The target is a CBS domain-containing protein.

Target sequence: MGCARGRTAVPSARRRKSPMTTAKDIMHSGARWIPAHETLDRAAQLMREHNVGALPVSANGDSDRMVGIITDRDIVVGCVAKGHDPAKVTAGDLAQGTPRWIEAEADVDAVLEEMQTHRIRRLPVVENKKLVGMISEADLAQHLTEEQIAGWAEKVYARG

Starting binder sequence: MSIAKRILQAPPKEAGRMLSELIRKHGLRPIEKELEGMSEEERERFLFLYSLIYLKIRRRRRRR

Backbone model:
Amino acid sequence: MGCARGRTAVPSARRRKSPMTTAKDIMHSGARWIPAHETLDRAAQLMREHNVGALPVSANGDSDRMVGIITDRDIVVGCVAKGHDPAKVTAGDLAQGTPRWIEAEADVDAVLEEMQTHRIRRLPVVENKKLVGMISEADLAQHLTEEQIAGWAEKVYARG
Amino acid sequence: MSIAKRILQAPPKEAGRMLSELIRKHGLRPIEKELEGMSEEERERFLFLYSLIYLKIRRRRRRR
């Protein structure tokens, strides 16, 4: 019964060049977010419950529109150290700057470029306007080969 | 030309090897001499690359 291995040849359609690795492939999935109207003490509780140091902030309770990121450092430095009450300051009050994120299907070079150019240590990943994950530098190191990382660096330098 | 600049210009496989050797030599110690003559943007890009490869090397060694 063997079969065939059919082989003769499948004339392969030549695979089109496409990235083998995308933002979705390297992210931590299941990211947690907090609504902008939620208070910082609740944000800290979520960080503890989920063992995370950062939360993407959404514009509303189940919104896919991100307005920024807050970290445990932001809560300490931006609220507690100023003598403010974390029960009265919101995640939206503290989430500053232009929100940055990347599409789930973006390739590795786009991820590396975004994180390096904007000095982002944790980059939210979005698919169909919904937050689906986060990429950290550790995720990059775990999932990318030295050749992929060096190849990106070479391409950026050559564009010069 | 500084070694960091040579690494940025090298083909990816060679660049990875050169960078791994540099990391084994210097670890987290300062590498200012190796960055000599680079623009601020070149330095930031190289240090980002350095940190990622450093993390990869450390992850492999932690199994030991």

All structures and outcomes here were predicted rather than measured, so real binding may differ.

## Candidate 1: E40G+L52P

E40G+L52P underperformed the starting design, the first baseline, in silico, and could not be placed reliably on the target. In the binder's third helix, Glu40 had made no steady contact, whereas Leu52 had rested against target Glu137, Leu140 and Ile149. Proline and glycine both tend to destabilize helices, so either swap may have contributed.

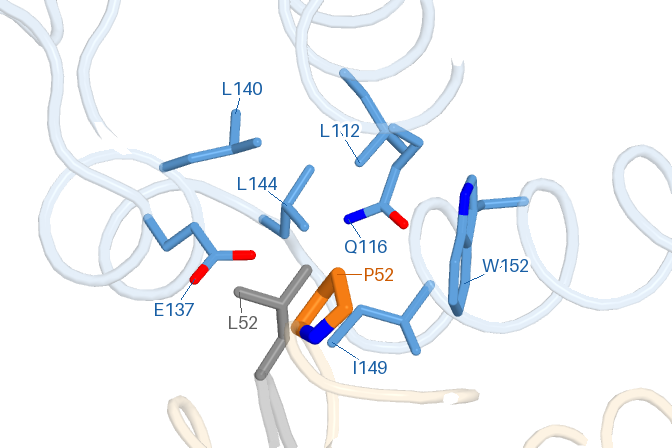
L52P is shown with the old side chain in gray, the new one in orange and target residues, including Glu137, Leu140 and Ile149, in blue. Throughout, dashed lines are the polar contacts of just the one model drawn; a bond that most other predictions lack is treated as absent in the text.

## Candidate 2: E44I+R59Y

E44I+R59Y also underperformed, yielding no dependable model of the complex. Binder Glu44 had formed a salt bridge with target Arg119, and binder Arg59 had lain against target Ala141 and Gln142. Isoleucine cannot pair with a charge, a plausible cost that was not separated from the effect of the tyrosine.

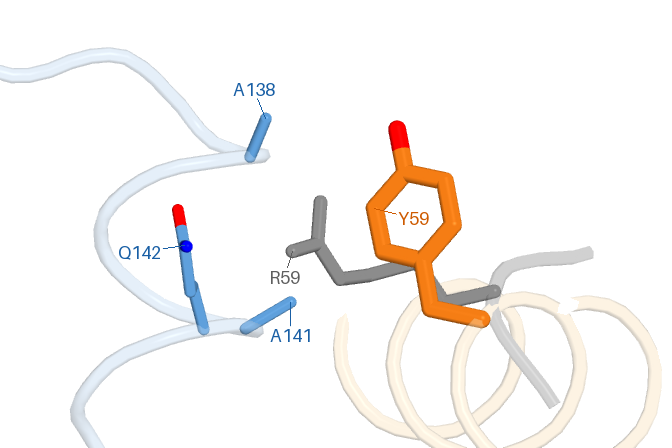
R59Y is shown with target Ala138, Ala141 and Gln142.

## Candidate 3: Q9W+P11W

With Q9W+P11W, the binder underperformed in silico and its position became uncertain. Binder Gln9 had hydrogen-bonded to target Tyr157, while Pro11, in a binder loop, had only grazed target Glu154. Two bulky rings may have been hard to accommodate, or the loop may have needed proline's rigidity.

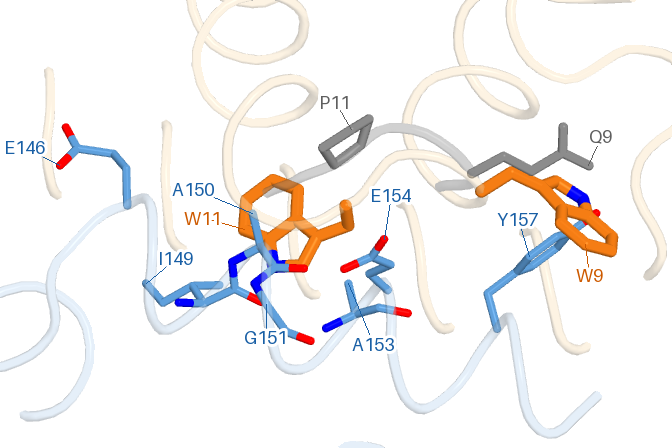
Q9W+P11W is laid onto the baseline's pose, with target residues including Glu154 and Tyr157.

## Candidate 4: L8R+E44H

L8R+E44H underperformed the baseline, and no convincing complex emerged. The first swap put a charge where binder Leu8 had met the ring of target Tyr157. The second removed the acidic partner of target Arg119. Either could explain the result.

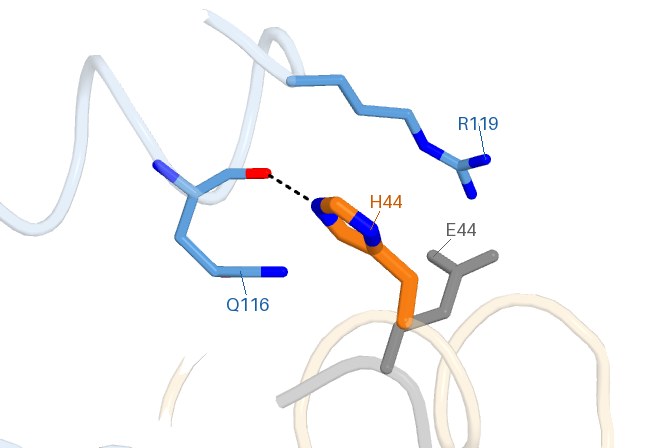
E44H is shown with target Gln116 and Arg119.

## Candidate 5: E41A+L52I

E41A+L52I outperformed the starting design in silico and became the baseline. Binder position 41 made no lasting contact before or after. Binder Ile52 kept leucine's contacts with target Leu140 and Ile149 and, in this model, met Ala141 in place of Glu137. The branched side chain may have fitted this nonpolar patch better, although alanine could also have helped by favoring the helix.

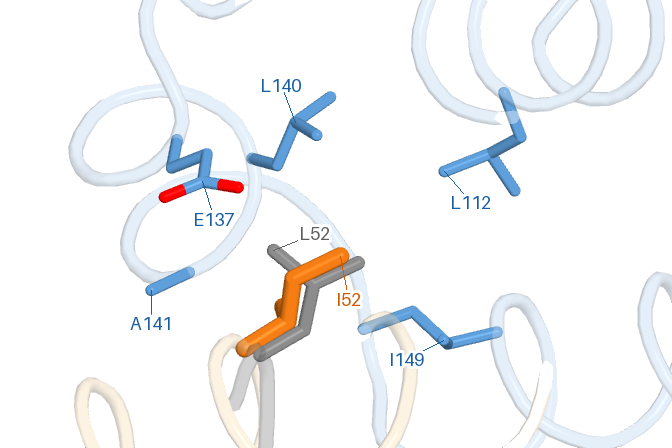
L52I is shown with target residues including Leu140, Ala141 and Ile149.

## Candidate 6: S51R

S51R outperformed the baseline by a large computed margin and was carried forward. Binder Ser51 had scarcely reached target Glu137, but the longer arginine lay against it and formed a salt bridge. That pairing apparently outweighed both the nearby positive charge of target Arg121 and a lost contact between binder Pro12 and target Glu154.

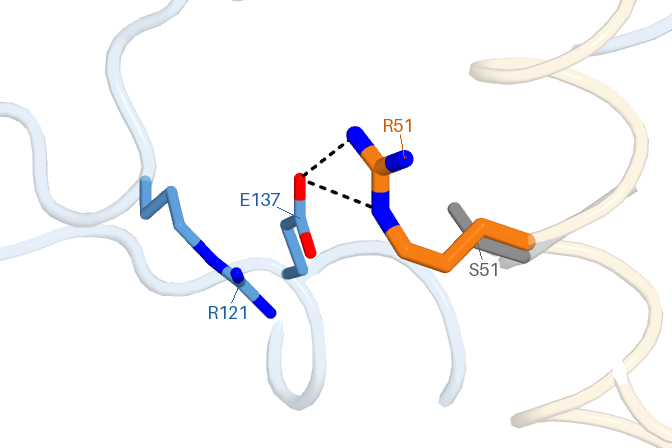
S51R is shown with target Arg121 and Glu137.

## Candidate 7: K13F

K13F underperformed in silico and was dropped. Lysine and phenylalanine alike only brushed target Glu147, so the local contacts explained little. Elsewhere, binder Glu42 lost its contact with target Tyr157, and binder Arg51 its close fit against target Glu137. Gains that included a salt bridge from binder Glu40 to target Arg119 evidently did not compensate.

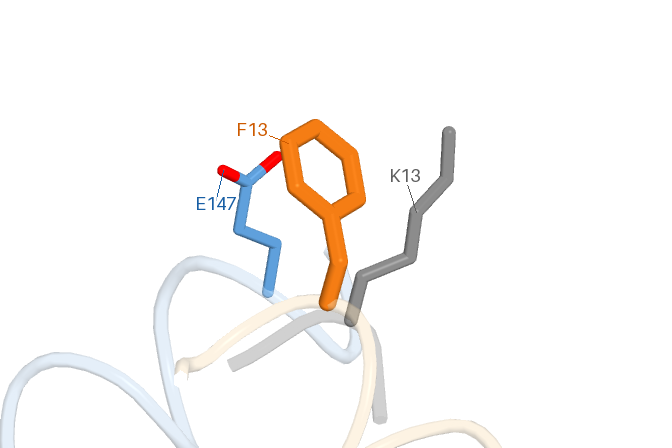
K13F is shown with target Glu147.

## Candidate 8: L28E+R45L

L28E+R45L outperformed the baseline in silico, and both swaps were kept. Binder position 28, in a loop, had no steady target contact in either form. Binder Arg45 had touched target Gln116 and Val156; leucine retained both and added Trp152, Ala153 and Tyr157. A nonpolar side chain probably suited this largely hydrophobic surface, though the pair alone could not establish that.

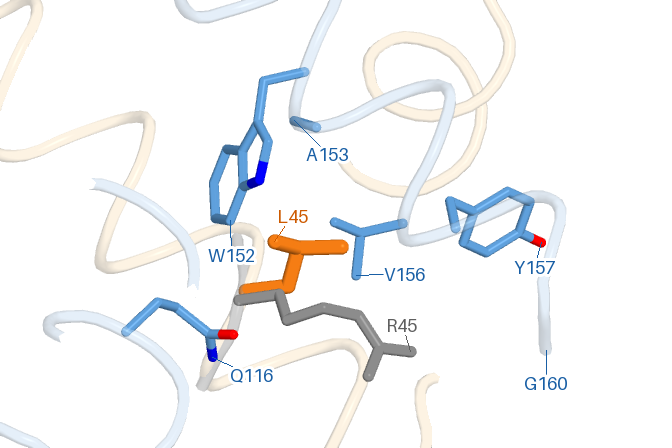
R45L is shown with target residues including Gln116, Trp152, Ala153, Val156 and Tyr157.

## Candidate 9: S20T

S20T roughly matched the baseline and was not adopted. Binder Ser20 had hydrogen-bonded to target Glu146, which threonine hardly touched. The bond therefore seemed to contribute little.

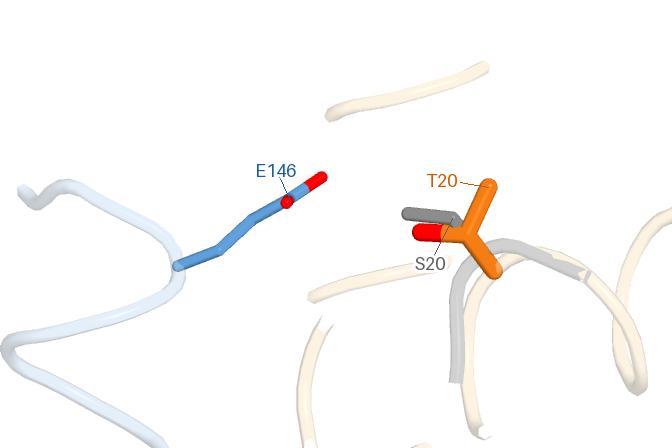
S20T is shown with target Glu146.

## Candidate 10: P12I+L55F

The pair P12I+L55F underperformed in silico. Binder Pro12 had sat against target Glu147, Ala150 and Gly151, of which isoleucine kept only Ala150. Binder Phe55 reached beyond target Glu137 to Ala138 and Ala141, but binder Leu45 and Leu49 lost target Ala153 and Ile149, respectively. Contacts gained in some places may have come at the expense of the fit in others.

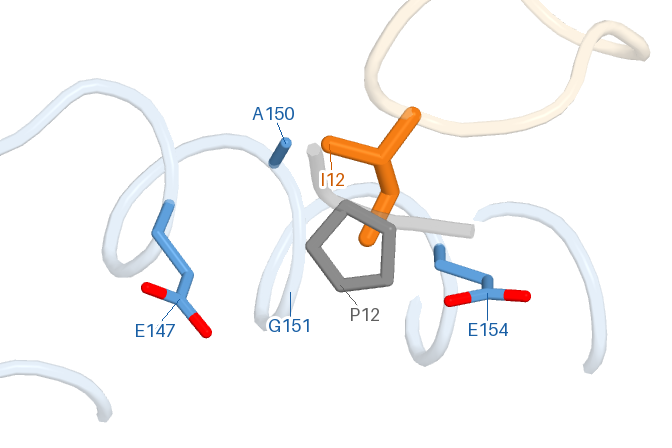
P12I is shown with target Glu147, Ala150, Gly151 and Glu154.

## Candidate 11: Q9L+R59M

Q9L+R59M performed on a par with the baseline, which stayed in place. Binder Leu9 still touched target Tyr157 but could not hydrogen-bond to it. Binder Met59 kept target Ala141 and Gln142 and added Ala138. Unless the swaps offset each other, neither the hydrogen bond nor the charge was essential.

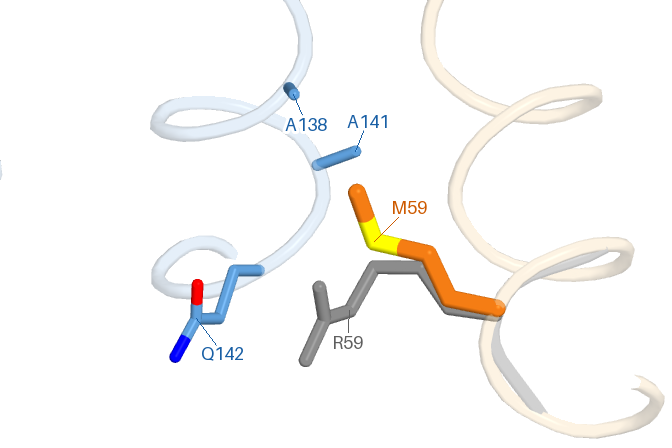
R59M is shown with target Ala138, Ala141 and Gln142.

## Candidate 12: K13E+L45R

In silico, K13E+L45R underperformed. Binder Glu13 lost lysine's contact with target Glu147, perhaps through charge repulsion. Restoring binder Arg45 gave up target Trp152, Ala153 and Tyr157. This agreed with a preference for leucine at position 45, although a second swap again prevented a clean test.

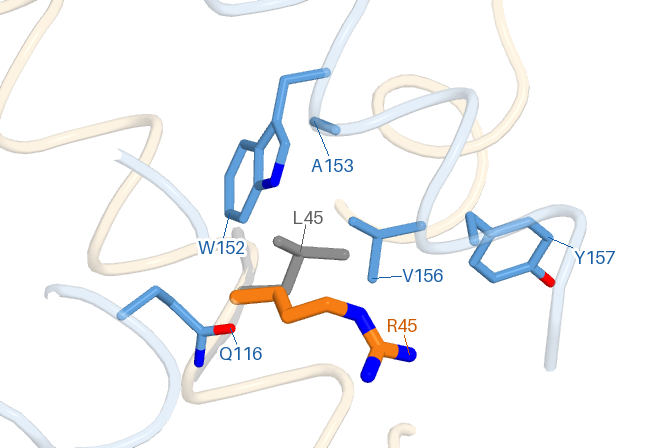
L45R is shown with target Gln116, Trp152, Ala153, Val156 and Tyr157.

## Candidate 13: Q9W+F48N

Q9W+F48N underperformed by a wide margin, leaving no trustworthy predicted arrangement. Binder Phe48 had nestled among target Leu112, Met115, Gln116 and Trp152, a mostly hydrophobic site that a small, polar asparagine would fill poorly. However, Q9W removed the glutamine that bonded to target Tyr157 and had appeared in another underperforming pair, so F48N could not take all the blame.

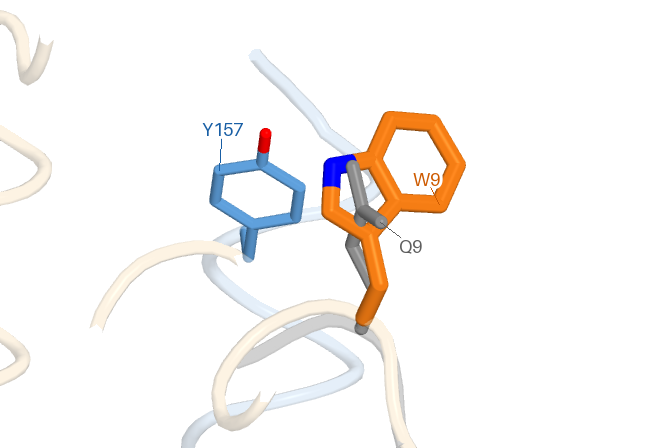
Q9W is laid onto the baseline's pose beside target Tyr157.

## Candidate 14: A10V

A10V made no appreciable difference and was set aside. Both side chains at this binder loop position merely skimmed target Glu154. A new contact between binder Leu49 and target Ala150 brought no evident benefit.

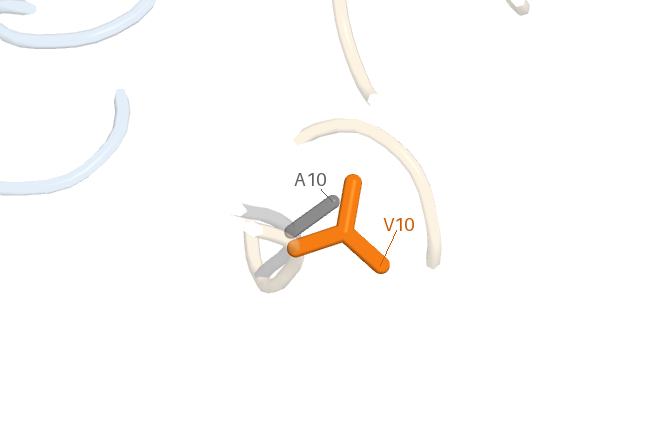
A10V is shown with no target residue close enough to be drawn.

## Candidate 15: S20K

S20K came out about level with the baseline in silico, so serine stayed. Binder Lys20 replaced the hydrogen bond to target Glu146 with a salt bridge and side-chain contact. The similar results for serine, threonine and lysine suggested a tolerant position.

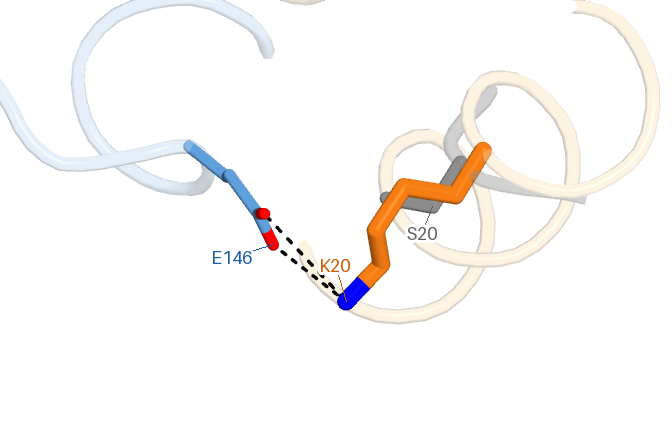
S20K is shown with target Glu146.

## Candidate 16: I53Y+R59F

I53Y+R59F performed much like the baseline and was not retained. Binder Tyr53 kept the contact with target Glu146 and added a hydrogen bond to its backbone, while binder Phe59 added target Ala138. Losses elsewhere, including the close fit of binder Arg51 against target Glu137, may have cancelled these gains.

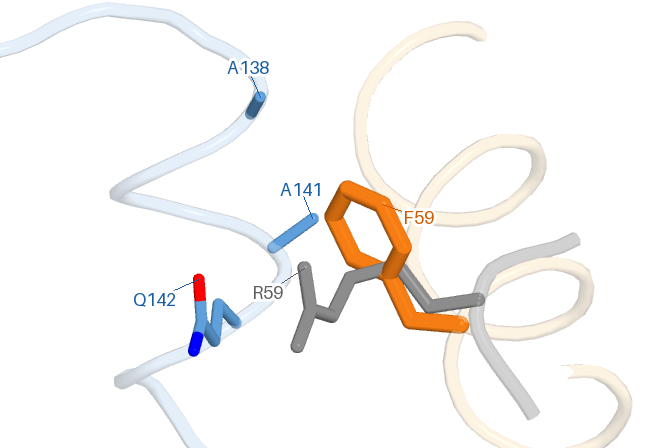
R59F is shown with target Ala138, Ala141 and Gln142.

## Candidate 17: P11V

P11V left computed performance about the same, and the baseline stood. Like proline, binder Val11 made only glancing contact with target Glu154. Binder Lys13 and Arg51 sat less closely against target Glu147 and Glu137, respectively, at no clear cost. The loop apparently did not require proline.

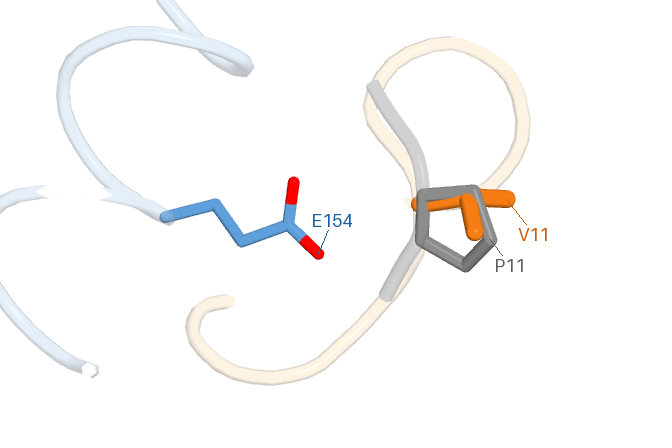
P11V is shown with target Glu154.

## Candidate 18: Q9A+L49I

Q9A+L49I roughly tied with the baseline in silico and was not kept. Binder Ala9 touched target Tyr157 without a hydrogen bond, again suggesting that the bond was dispensable. Binder Ile49 retained target Ile149 and Ala153 and added Trp152, while other contacts were both gained and lost.

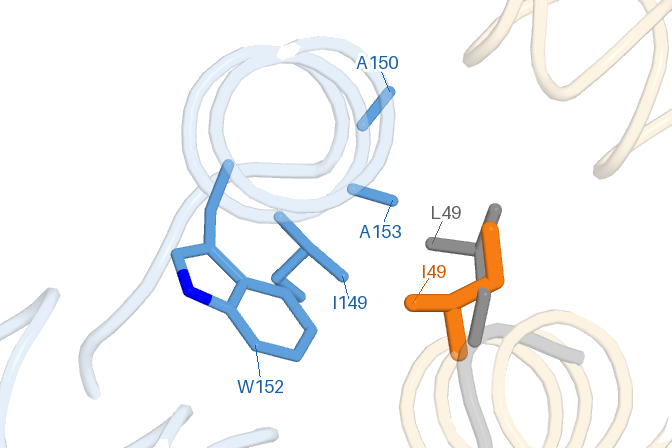
L49I is shown with target Ile149, Ala150, Trp152 and Ala153.

## The final design

The best design combined L28E+E41A+R45L+S51R+L52I. It far outperformed the starting design in silico, and its interface was predicted with confidence.

Final binder sequence: MSIAKRILQAPPKEAGRMLSELIRKHGERPIEKELEGMSEAERELFLFLYRIIYLKIRRRRRRR

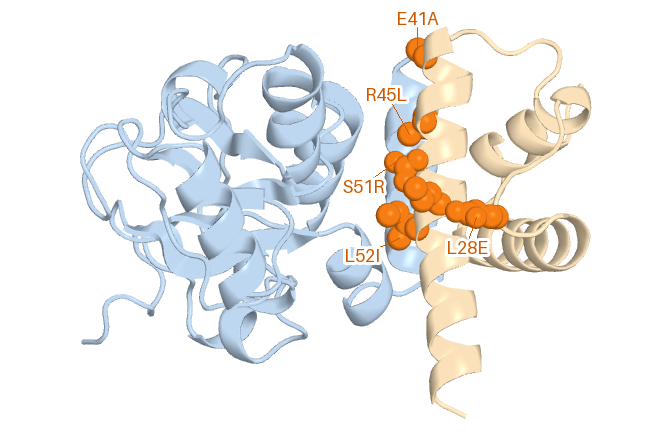
The final complex is shown with the target in pale blue, the binder in pale orange and the side chains that differ from the start as orange spheres.

## What the target wants

The predictions favored a nonpolar face on the binder's third helix. Leu45, Phe48, Leu49 and Ile52 together covered a surface that included target Leu112, Met115, Leu140, Ile149 and Trp152. Binder Leu8 and Pro12 extended this coverage to target Tyr157 and Ala150, respectively.

Around that core, the predictions favored complementary charges. The clearest case was binder Arg51 opposite target Glu137, the only swap to bring an improvement on its own. Binder Glu44 paired with target Arg119 and binder Arg60 with target Glu146, while binder Lys56 hydrogen-bonded to the backbone of target Ala141 and Leu144. Positions 56 and 60 were never varied, so their importance was untested.

Binder positions 10, 11 and 20 tolerated the single swaps tried, and positions 9, 49, 53 and 59 accepted some paired swaps without gain. The predictions disfavored phenylalanine at binder position 13. On the weaker evidence of paired swaps, they also argued against helix-breaking residues in the third helix, arginine at 8 or 45, tryptophan at 9, a small polar residue at 48 and the loss of Glu44.